Target, a MoaD family protein from the TACK group: MRVKVKTFATLRDITGGIIHDIEVRDGSKLRDVLEEVFNLYPDLRDEVLDDEGSLKSGYRLLVNGREATHIGGFDLEVKDGDVIALFPPVAGG

Starting binder, a 67-residue minibinder: MDVEKLSPKEAIKEIRKVFKAILKKGKYTKEEVELIFDLIERLYAAGLFSTGTNYANYLAKVARLNQ

In silico complex, binder last:
Amino acid sequence: MRVKVKTFATLRDITGGIIHDIEVRDGSKLRDVLEEVFNLYPDLRDEVLDDEGSLKSGYRLLVNGREATHIGGFDLEVKDGDVIALFPPVAGG
Amino acid sequence: MDVEKLSPKEAIKEIRKVFKAILKKGKYTKEEVELIFDLIERLYAAGLFSTGTNYANYLAKVARLNQ
């Protein structure tokens, strides 16, 4: 199955684009999708994950518009055609 | 559509059009979510971070209500 991963703002500078099609096996989890993206763009892993492998504070991870942390986090089972969005912290503190 | 070629005003018009259609039919598709995210990035590229974030927050509300 195939899912779409979008990186926003400064994260786009790392990935080179706003859409990335990721092929994963049926029954894959959000973590499996993210690992494929991080294998393609290792600097993205260091930007968005802390040393413990958790999403850094202020980053947002949405699946079909919903906050991933509210619907299973990295253990969320993804479905064919899911749209996954990764946002950096909003500047302007 | 080629979102990268839209002006910021055109991007806002398009995102409002997409949300209007979603509200009218009471549901949304993954293709509509993808388009909304493309339009939000266009707003971010123009420096309109608060505007883009407000639309992302609105999408999260719509997604929660529609399950």

All structures and binding outcomes here were computed from predicted interfaces; none has been measured.

## E41V

Predicted affinity class for E41V, judged against the template (here the starting design): badly compromised. E41 sits on the binder's helix 2, where it packed against the target's F8, R12 and I18 and made an H-bond to the backbone of A9. The variant could not be placed reliably on the target, so V41 has no contacts to describe. A likely reason is that valine has no polar group to replace the carboxylate near A9 and the basic R12. The template was unchanged.

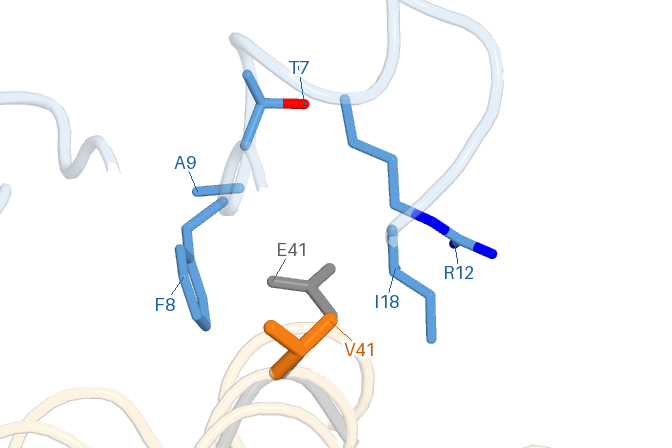
E41V laid onto the earlier pose, with the old side chain gray, the new one orange and target residues F8, A9, R12 and I18 among those in blue. Here and below, any dashes link polar atoms that lie close in one sampled model; the discussion ignores those that don't recur across predictions.

## E34Y

E34Y vs. the template: far weaker, by prediction. On helix 2, E34 packed on the target's K4 and V83 and formed a salt bridge with K4. With tyrosine there, the model gave no dependable placement, so nothing can be said about new contacts. Tyrosine is neutral at this position, and losing the negative charge opposite a lysine probably hurt. E34 stayed in the template.

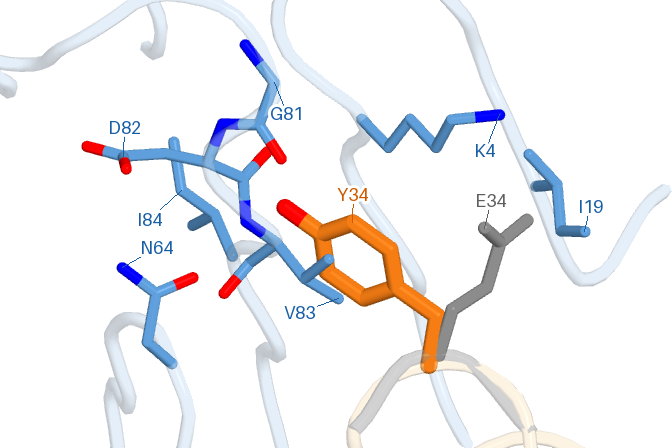
E34Y laid onto the earlier pose, near target residues K4, N64, D82 and V83.

## T53Y

Benchmarked against the template, the T53Y variant was predicted to rank higher for binding. T53, at the start of helix 3, had only marginal contact with the target's R60 and V90. Y53 packed on R60, F87, P89 and V90 and made an H-bond to the backbone of G58. Two helix 2 contacts were lost, V33 with V83 and E34 with K4. The larger aromatic side chain plausibly gained more than that cost. T53Y was carried into the template.

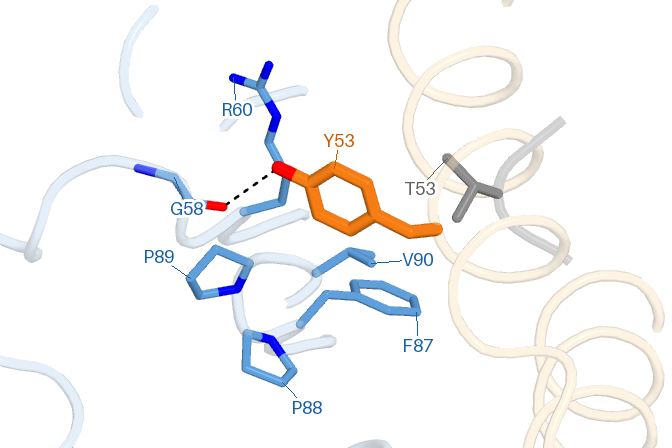
T53Y beside target residues G58, R60, F87, P89 and V90.

## F37E

Predicted affinity class for F37E: compromised. F37, on helix 2, packed on six target residues: K6, F8, L62, V83, A85 and F87. E37 kept only K6 and F8, adding a salt bridge with K6. Small gains appeared elsewhere, including a contact between the binder's F49 and the target's A9. The new salt bridge probably did not repay placing a charge among mostly apolar neighbors. F37 stayed.

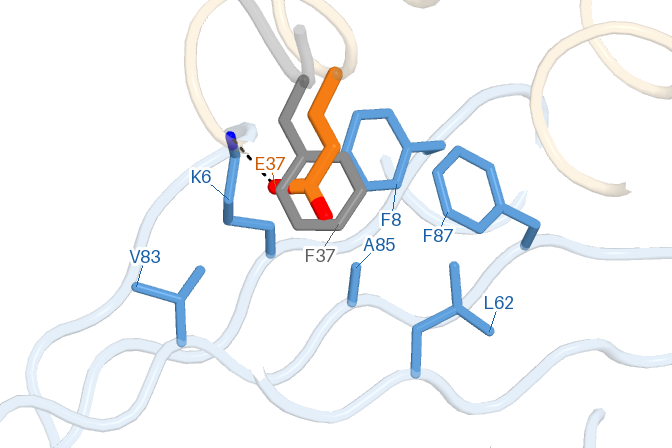
F37E among target residues K6, F8, L62, V83, A85 and F87.

## A56V

A56V vs. the template: stronger, by prediction. A56 lies on helix 3 and packed on the target's F87. V56 kept that contact and added L62. On helix 2, E34 regained K4 and reached K6, while I40 lost F8 and E41 lost I18; Y53 also gave up its H-bond to the backbone of G58. The modest increase in apolar bulk beside F87 and L62 is a reasonable explanation for the gain. A56V joined the template.

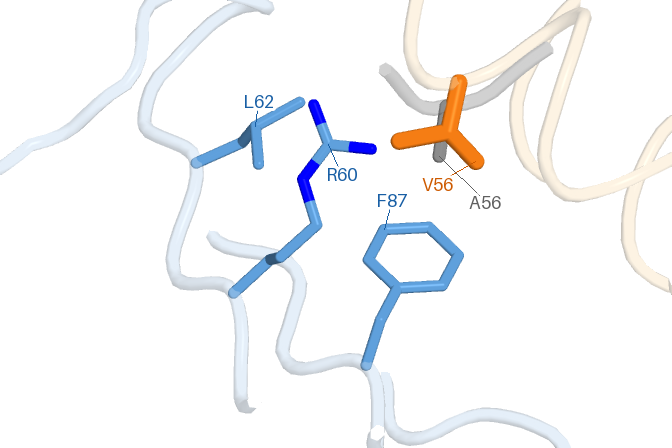
A56V beside target residues R60, L62 and F87.

## F37I

Benchmarked against the template, the F37I variant was predicted to rank lower for binding. F37 again packed on K6, F8, L62, V83, A85 and F87 of the target. I37 reached only F8 and A85. Isoleucine is apolar, so polarity cannot be the problem; the lost packing, notably on F87, is the likelier one. The template kept F37.

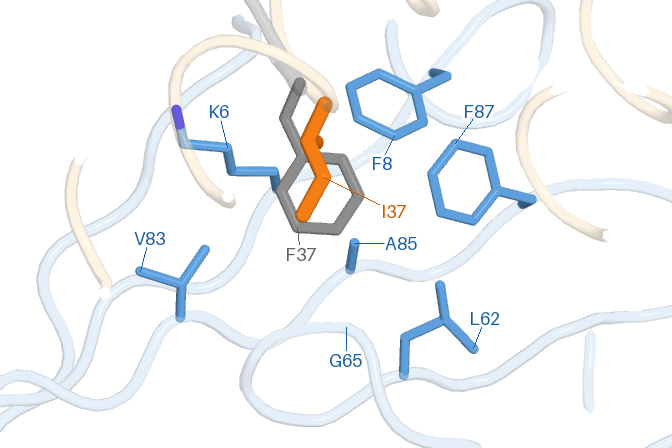
F37I among target residues F8, L62, V83, A85 and F87.

## F37G

Predicted affinity class for F37G: badly compromised. Glycine removed the whole side chain that had packed on the target's K6, F8, L62, V83, A85 and F87, and the model no longer settled on a trustworthy placement. Glycine also tends to loosen helices, so the lost packing and a less stable helix 2 may both have contributed. The mutation was not carried forward.

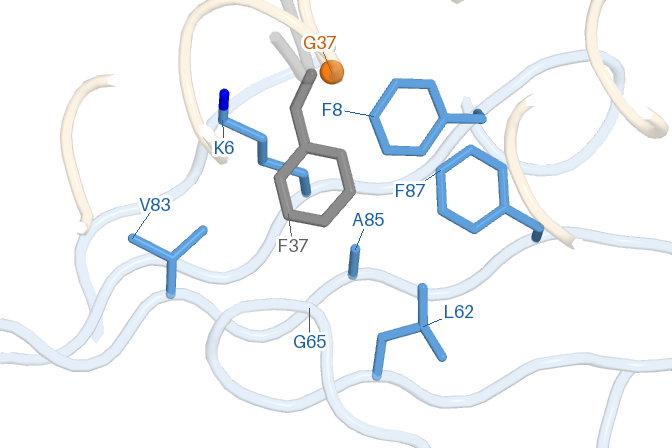
F37G at the site lined by target residues K6, F8, L62, V83, A85 and F87.

## Y44F

Y44F vs. the template: stronger, by prediction. Y44, toward the end of helix 2, packed on the target's F8, A9 and F87, and F44 packed on the same three. The only difference at the position is the missing hydroxyl, which had made no H-bond to the target, so a more apolar ring may simply suit these neighbors better. Nearby, Y53 gained packing on F87 and an H-bond to the backbone of P88, while V56 lost L62. Y44F entered the template.

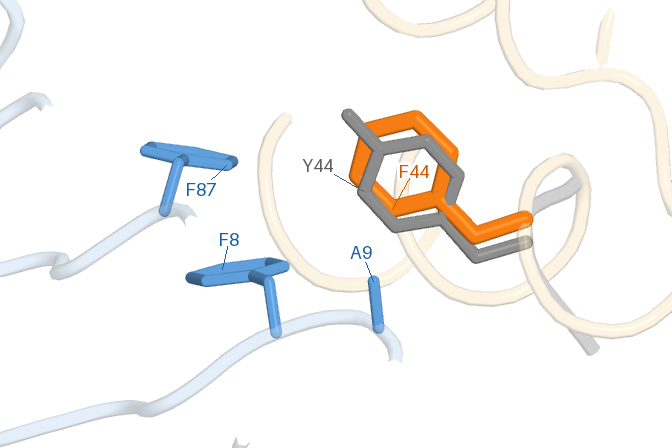
Y44F against target residues F8, A9 and F87.

## A21S

Benchmarked against the template, the A21S variant was predicted to rank about equally for binding. A21 is on helix 1 and had no lasting contact with the target; neither did S21. A small change away from the interface would be expected to matter little. The template kept A21.

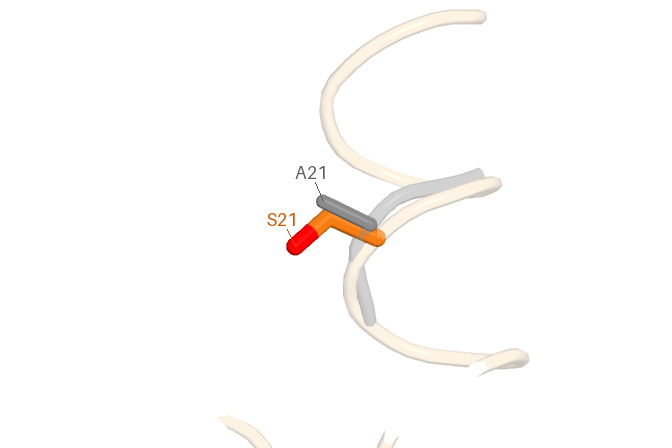
A21S on helix 1, with no target residue close enough to be drawn.

## A46L

Predicted affinity class for A46L: compromised. Neither A46, near the end of helix 2, nor L46 held any steady contact with the target. The differences lay elsewhere: V33 gained V83 and I40 gained F8, but E34 lost its packing and salt bridge with K6, and E41 lost its H-bond to the backbone of A9. The bulkier leucine may have shifted helix 2 slightly, at the expense of those polar contacts. A46 was retained.

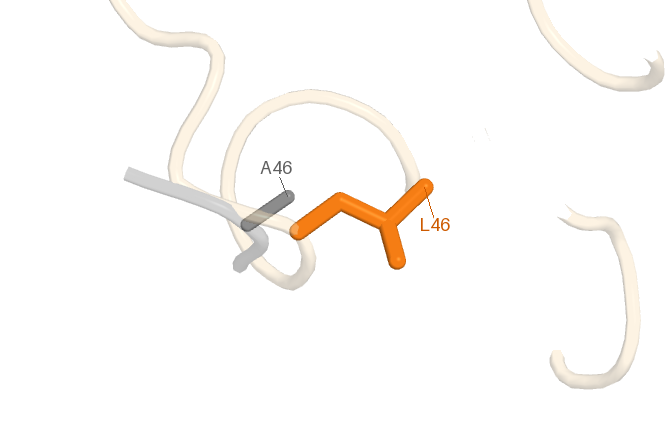
A46L on helix 2, with no target residue close enough to be drawn.

## L59R

L59R vs. the template: far weaker, by prediction. L59, on helix 3, packed on the target's G65. The arginine variant had no reliable placement, so its contacts are unknown. Exchanging an apolar side chain for a long, charged one is a plausible cause, though a single contact with G65 hardly accounts for so large a drop. L59 remained in the template.

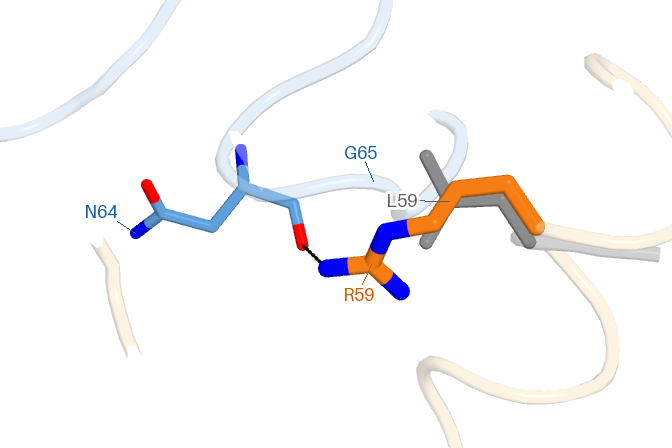
L59R laid near target residues N64 and G65.

## A63Y

Benchmarked against the template, the A63Y variant was predicted to rank far lower for binding. A63, late in helix 3, packed on the target's G65 and R66. Y63 kept R66, adding an H-bond to it, but lost G65. Tyrosine may be too large for a spot where alanine sat close to the target, and the extra H-bond did not make up for it. The template kept A63.

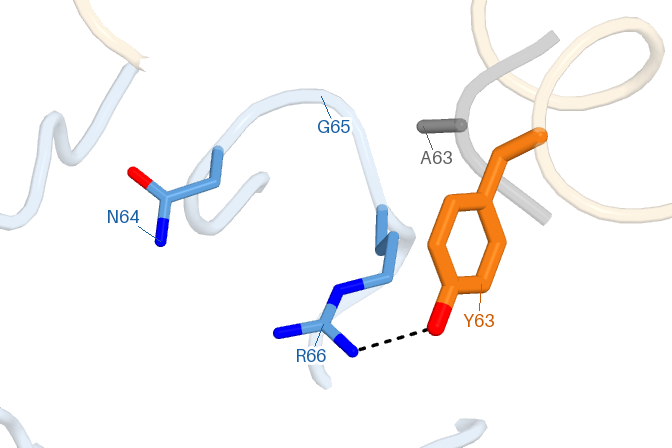
A63Y beside target residues N64, G65 and R66.

## K30H + D38Y

Predicted affinity class for K30H + D38Y: badly compromised. K30, at the start of helix 2, packed on the target's N64, G81 and D82, with an H-bond to the backbone of D80 and a salt bridge with D82. H30 packed on G81, D82 and V83 and made an H-bond to the backbone of G81, but had no salt bridge. D38, farther along the helix, lost its salt bridge with K6 when it became tyrosine, which only grazed I19. E34 also lost its salt bridges with K4 and K6. Weaker charge pairing fits the drop, but the two mutations were not separated. Neither was kept.

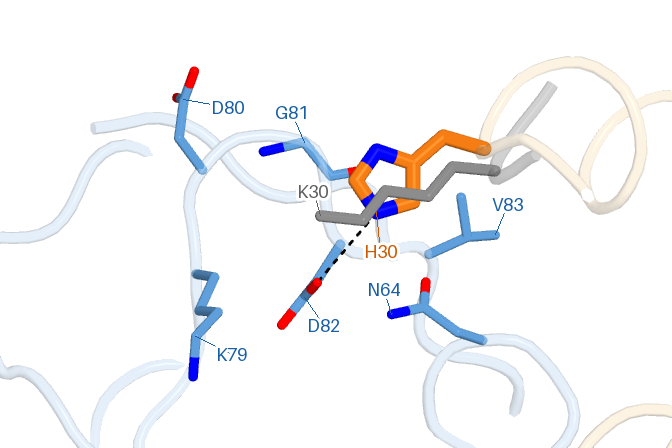
K30H, from the K30H + D38Y variant, near target residues N64, D80, G81, D82 and V83.

## Y53L

Y53L vs. the template: weaker, by prediction. By now Y53 packed on the target's F87 and V90 and made an H-bond to the backbone of P88. L53 had only slight contact with R60 and V90, though V33 gained V83 and F49 gained V90. Leucine is apolar but has neither an aromatic ring nor a hydroxyl, which probably explains why it could not stand in for tyrosine. Y53 stayed.

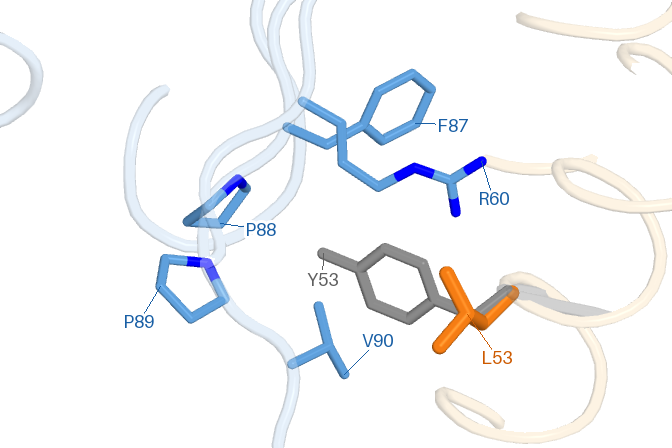
Y53L beside target residues R60, F87, P88 and V90.

## F37R + R64K

Benchmarked against the template, the F37R + R64K variant was predicted to rank far lower for binding. F37 packed on the target's F8, L62, V83, A85 and F87, whereas R64, on helix 3, was only marginally near R66. Neither new side chain could be placed with confidence. A positive charge at the largely apolar F37 site is the more likely problem, but the pair was not tested separately. The template kept both original residues.

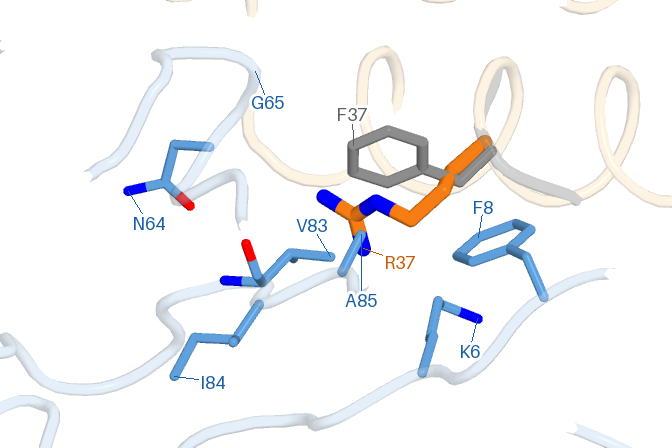
F37R, from the F37R + R64K variant, laid near target residues K6, F8, V83 and A85.

## A60Y

Predicted affinity class for A60Y: badly compromised. A60, on helix 3, sat at the edge of contact with the target's G65 and E67. Y60 packed on E67 and H70 and made an H-bond to H70. The listed contacts therefore increased and do not explain the loss; crowding by the larger side chain is one possibility. A60 was retained.

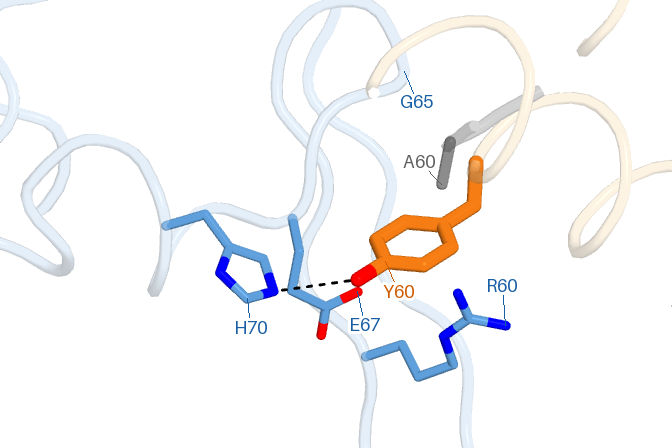
A60Y near target residues R60, G65, E67 and H70.

## F37L + A45Q

F37L + A45Q vs. the template: stronger, by prediction. F37 packed on the target's F8, L62, V83, A85 and F87, while L37 kept F8, A85 and F87. A45, on helix 2, had no steady contact, and Q45 came only marginally close to R12. Fewer contacts accompanied a better prediction, so the contacts do not explain it, and the gain cannot be assigned to either mutation. Both entered the template.

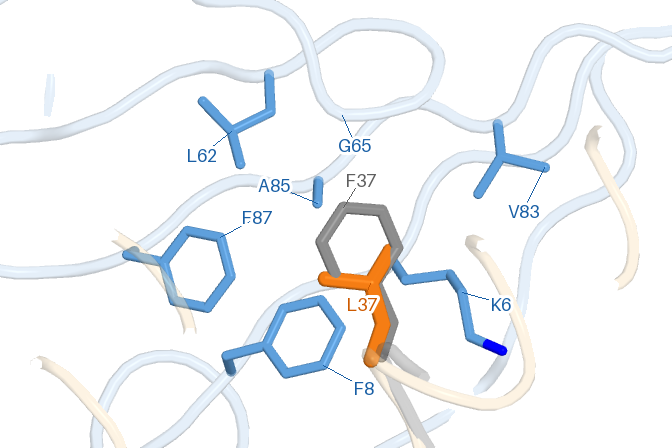
F37L, from the F37L + A45Q variant, among target residues F8, L62, V83, A85 and F87.

## E41K + Y53K

Benchmarked against the template, the E41K + Y53K variant was predicted to rank far lower for binding. E41 packed on the target's F8 and R12, with a salt bridge to R12 and an H-bond to the backbone of A9. Y53 packed on F87 and V90 and made an H-bond to the backbone of P88. Neither lysine had a dependable placement. K41 would put positive charge near the basic R12, and K53 would replace an aromatic ring; either could be responsible. The template was unchanged.

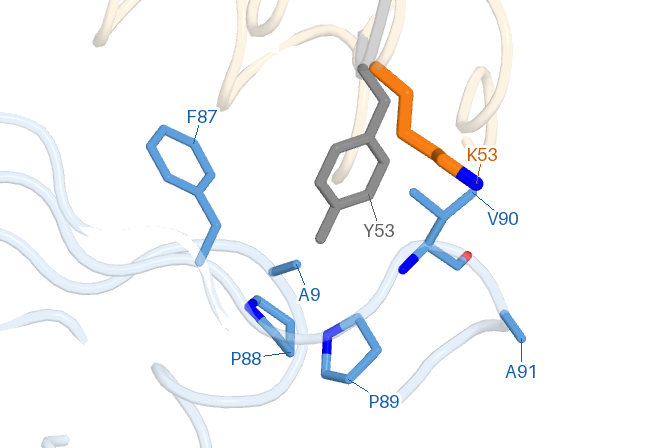
Y53K, from the E41K + Y53K variant, laid near target residues F87, P88, P89 and V90.

## L37M + Q67E

Predicted affinity class for L37M + Q67E: badly compromised. L37 packed on the target's F8, A85 and F87; M37 packed on F8, L62 and A85, exchanging F87 for L62. Q67, at the binder's C-terminal end, packed on R66, and E67 formed a salt bridge with it instead. Y53 also lost its packing on F87. Reduced contact with F87 may have contributed, but the size of the drop is not well explained, and the mutations were not separated. L37 and Q67 stayed.

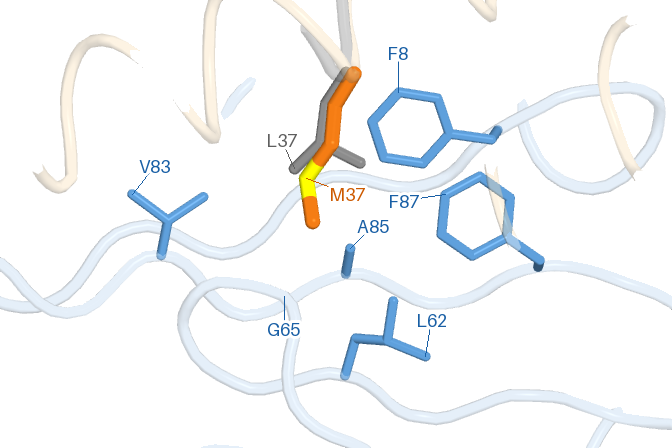
L37M, from the L37M + Q67E variant, among target residues F8, L62, A85 and F87.

## The best design

The best design carries T53Y, A56V, Y44F, F37L and A45Q, and is predicted to bind far better than the starting design: MDVEKLSPKEAIKEIRKVFKAILKKGKYTKEEVELILDLIERLFQAGLFSTGYNYVNYLAKVARLNQ

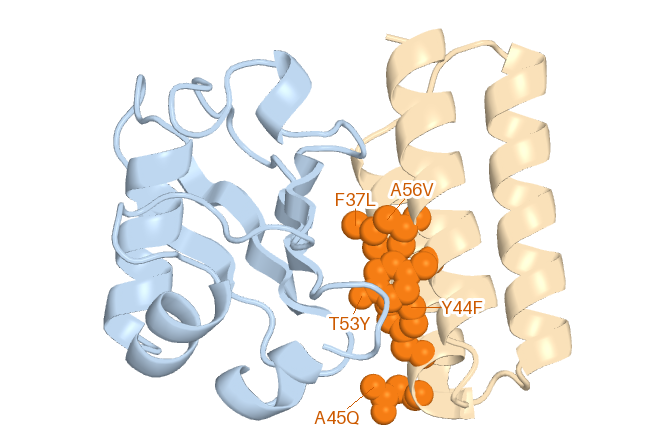
The whole complex, target pale blue and binder pale orange, with the side chains that differ from the start as orange spheres.

## What this target wants from a binder

The predictions favor a helix with an apolar face, flanked by charges that match the target. At the center, the target's F8, A85 and F87 call for an apolar side chain at position 37. Leucine did well there alongside A45Q and phenylalanine was workable, but isoleucine, glutamate and glycine all lost ground. Arginine and methionine also fared badly, each with a second mutation. Phenylalanine at 44 and valine at 56 complete the packing around F87.

Position 53 favors tyrosine, which packs on F87 and V90 and makes an H-bond to the backbone of P88. Threonine and leucine were both predicted to be weaker, and lysine failed in a variant that also changed E41.

Around this core, the target's basic K4, K6 and R12 favor acidic side chains on the binder: E34 near K4 and K6, D38 near K6, and E41 near R12 and the backbone of A9. K30 suits the acidic D82. Replacing E34 or E41 with an uncharged residue was costly; the evidence for K30 and D38 comes only from changing them together.

On helix 3, near G65 and R66, the predictions favor leucine at 59 and small alanines at 60 and 63. Tyrosine at either alanine was heavily penalized even where it gained an H-bond. What to avoid, then, is charge in the apolar center, lost or reversed charge at its rim, and bulk where helix 3 runs close to the target.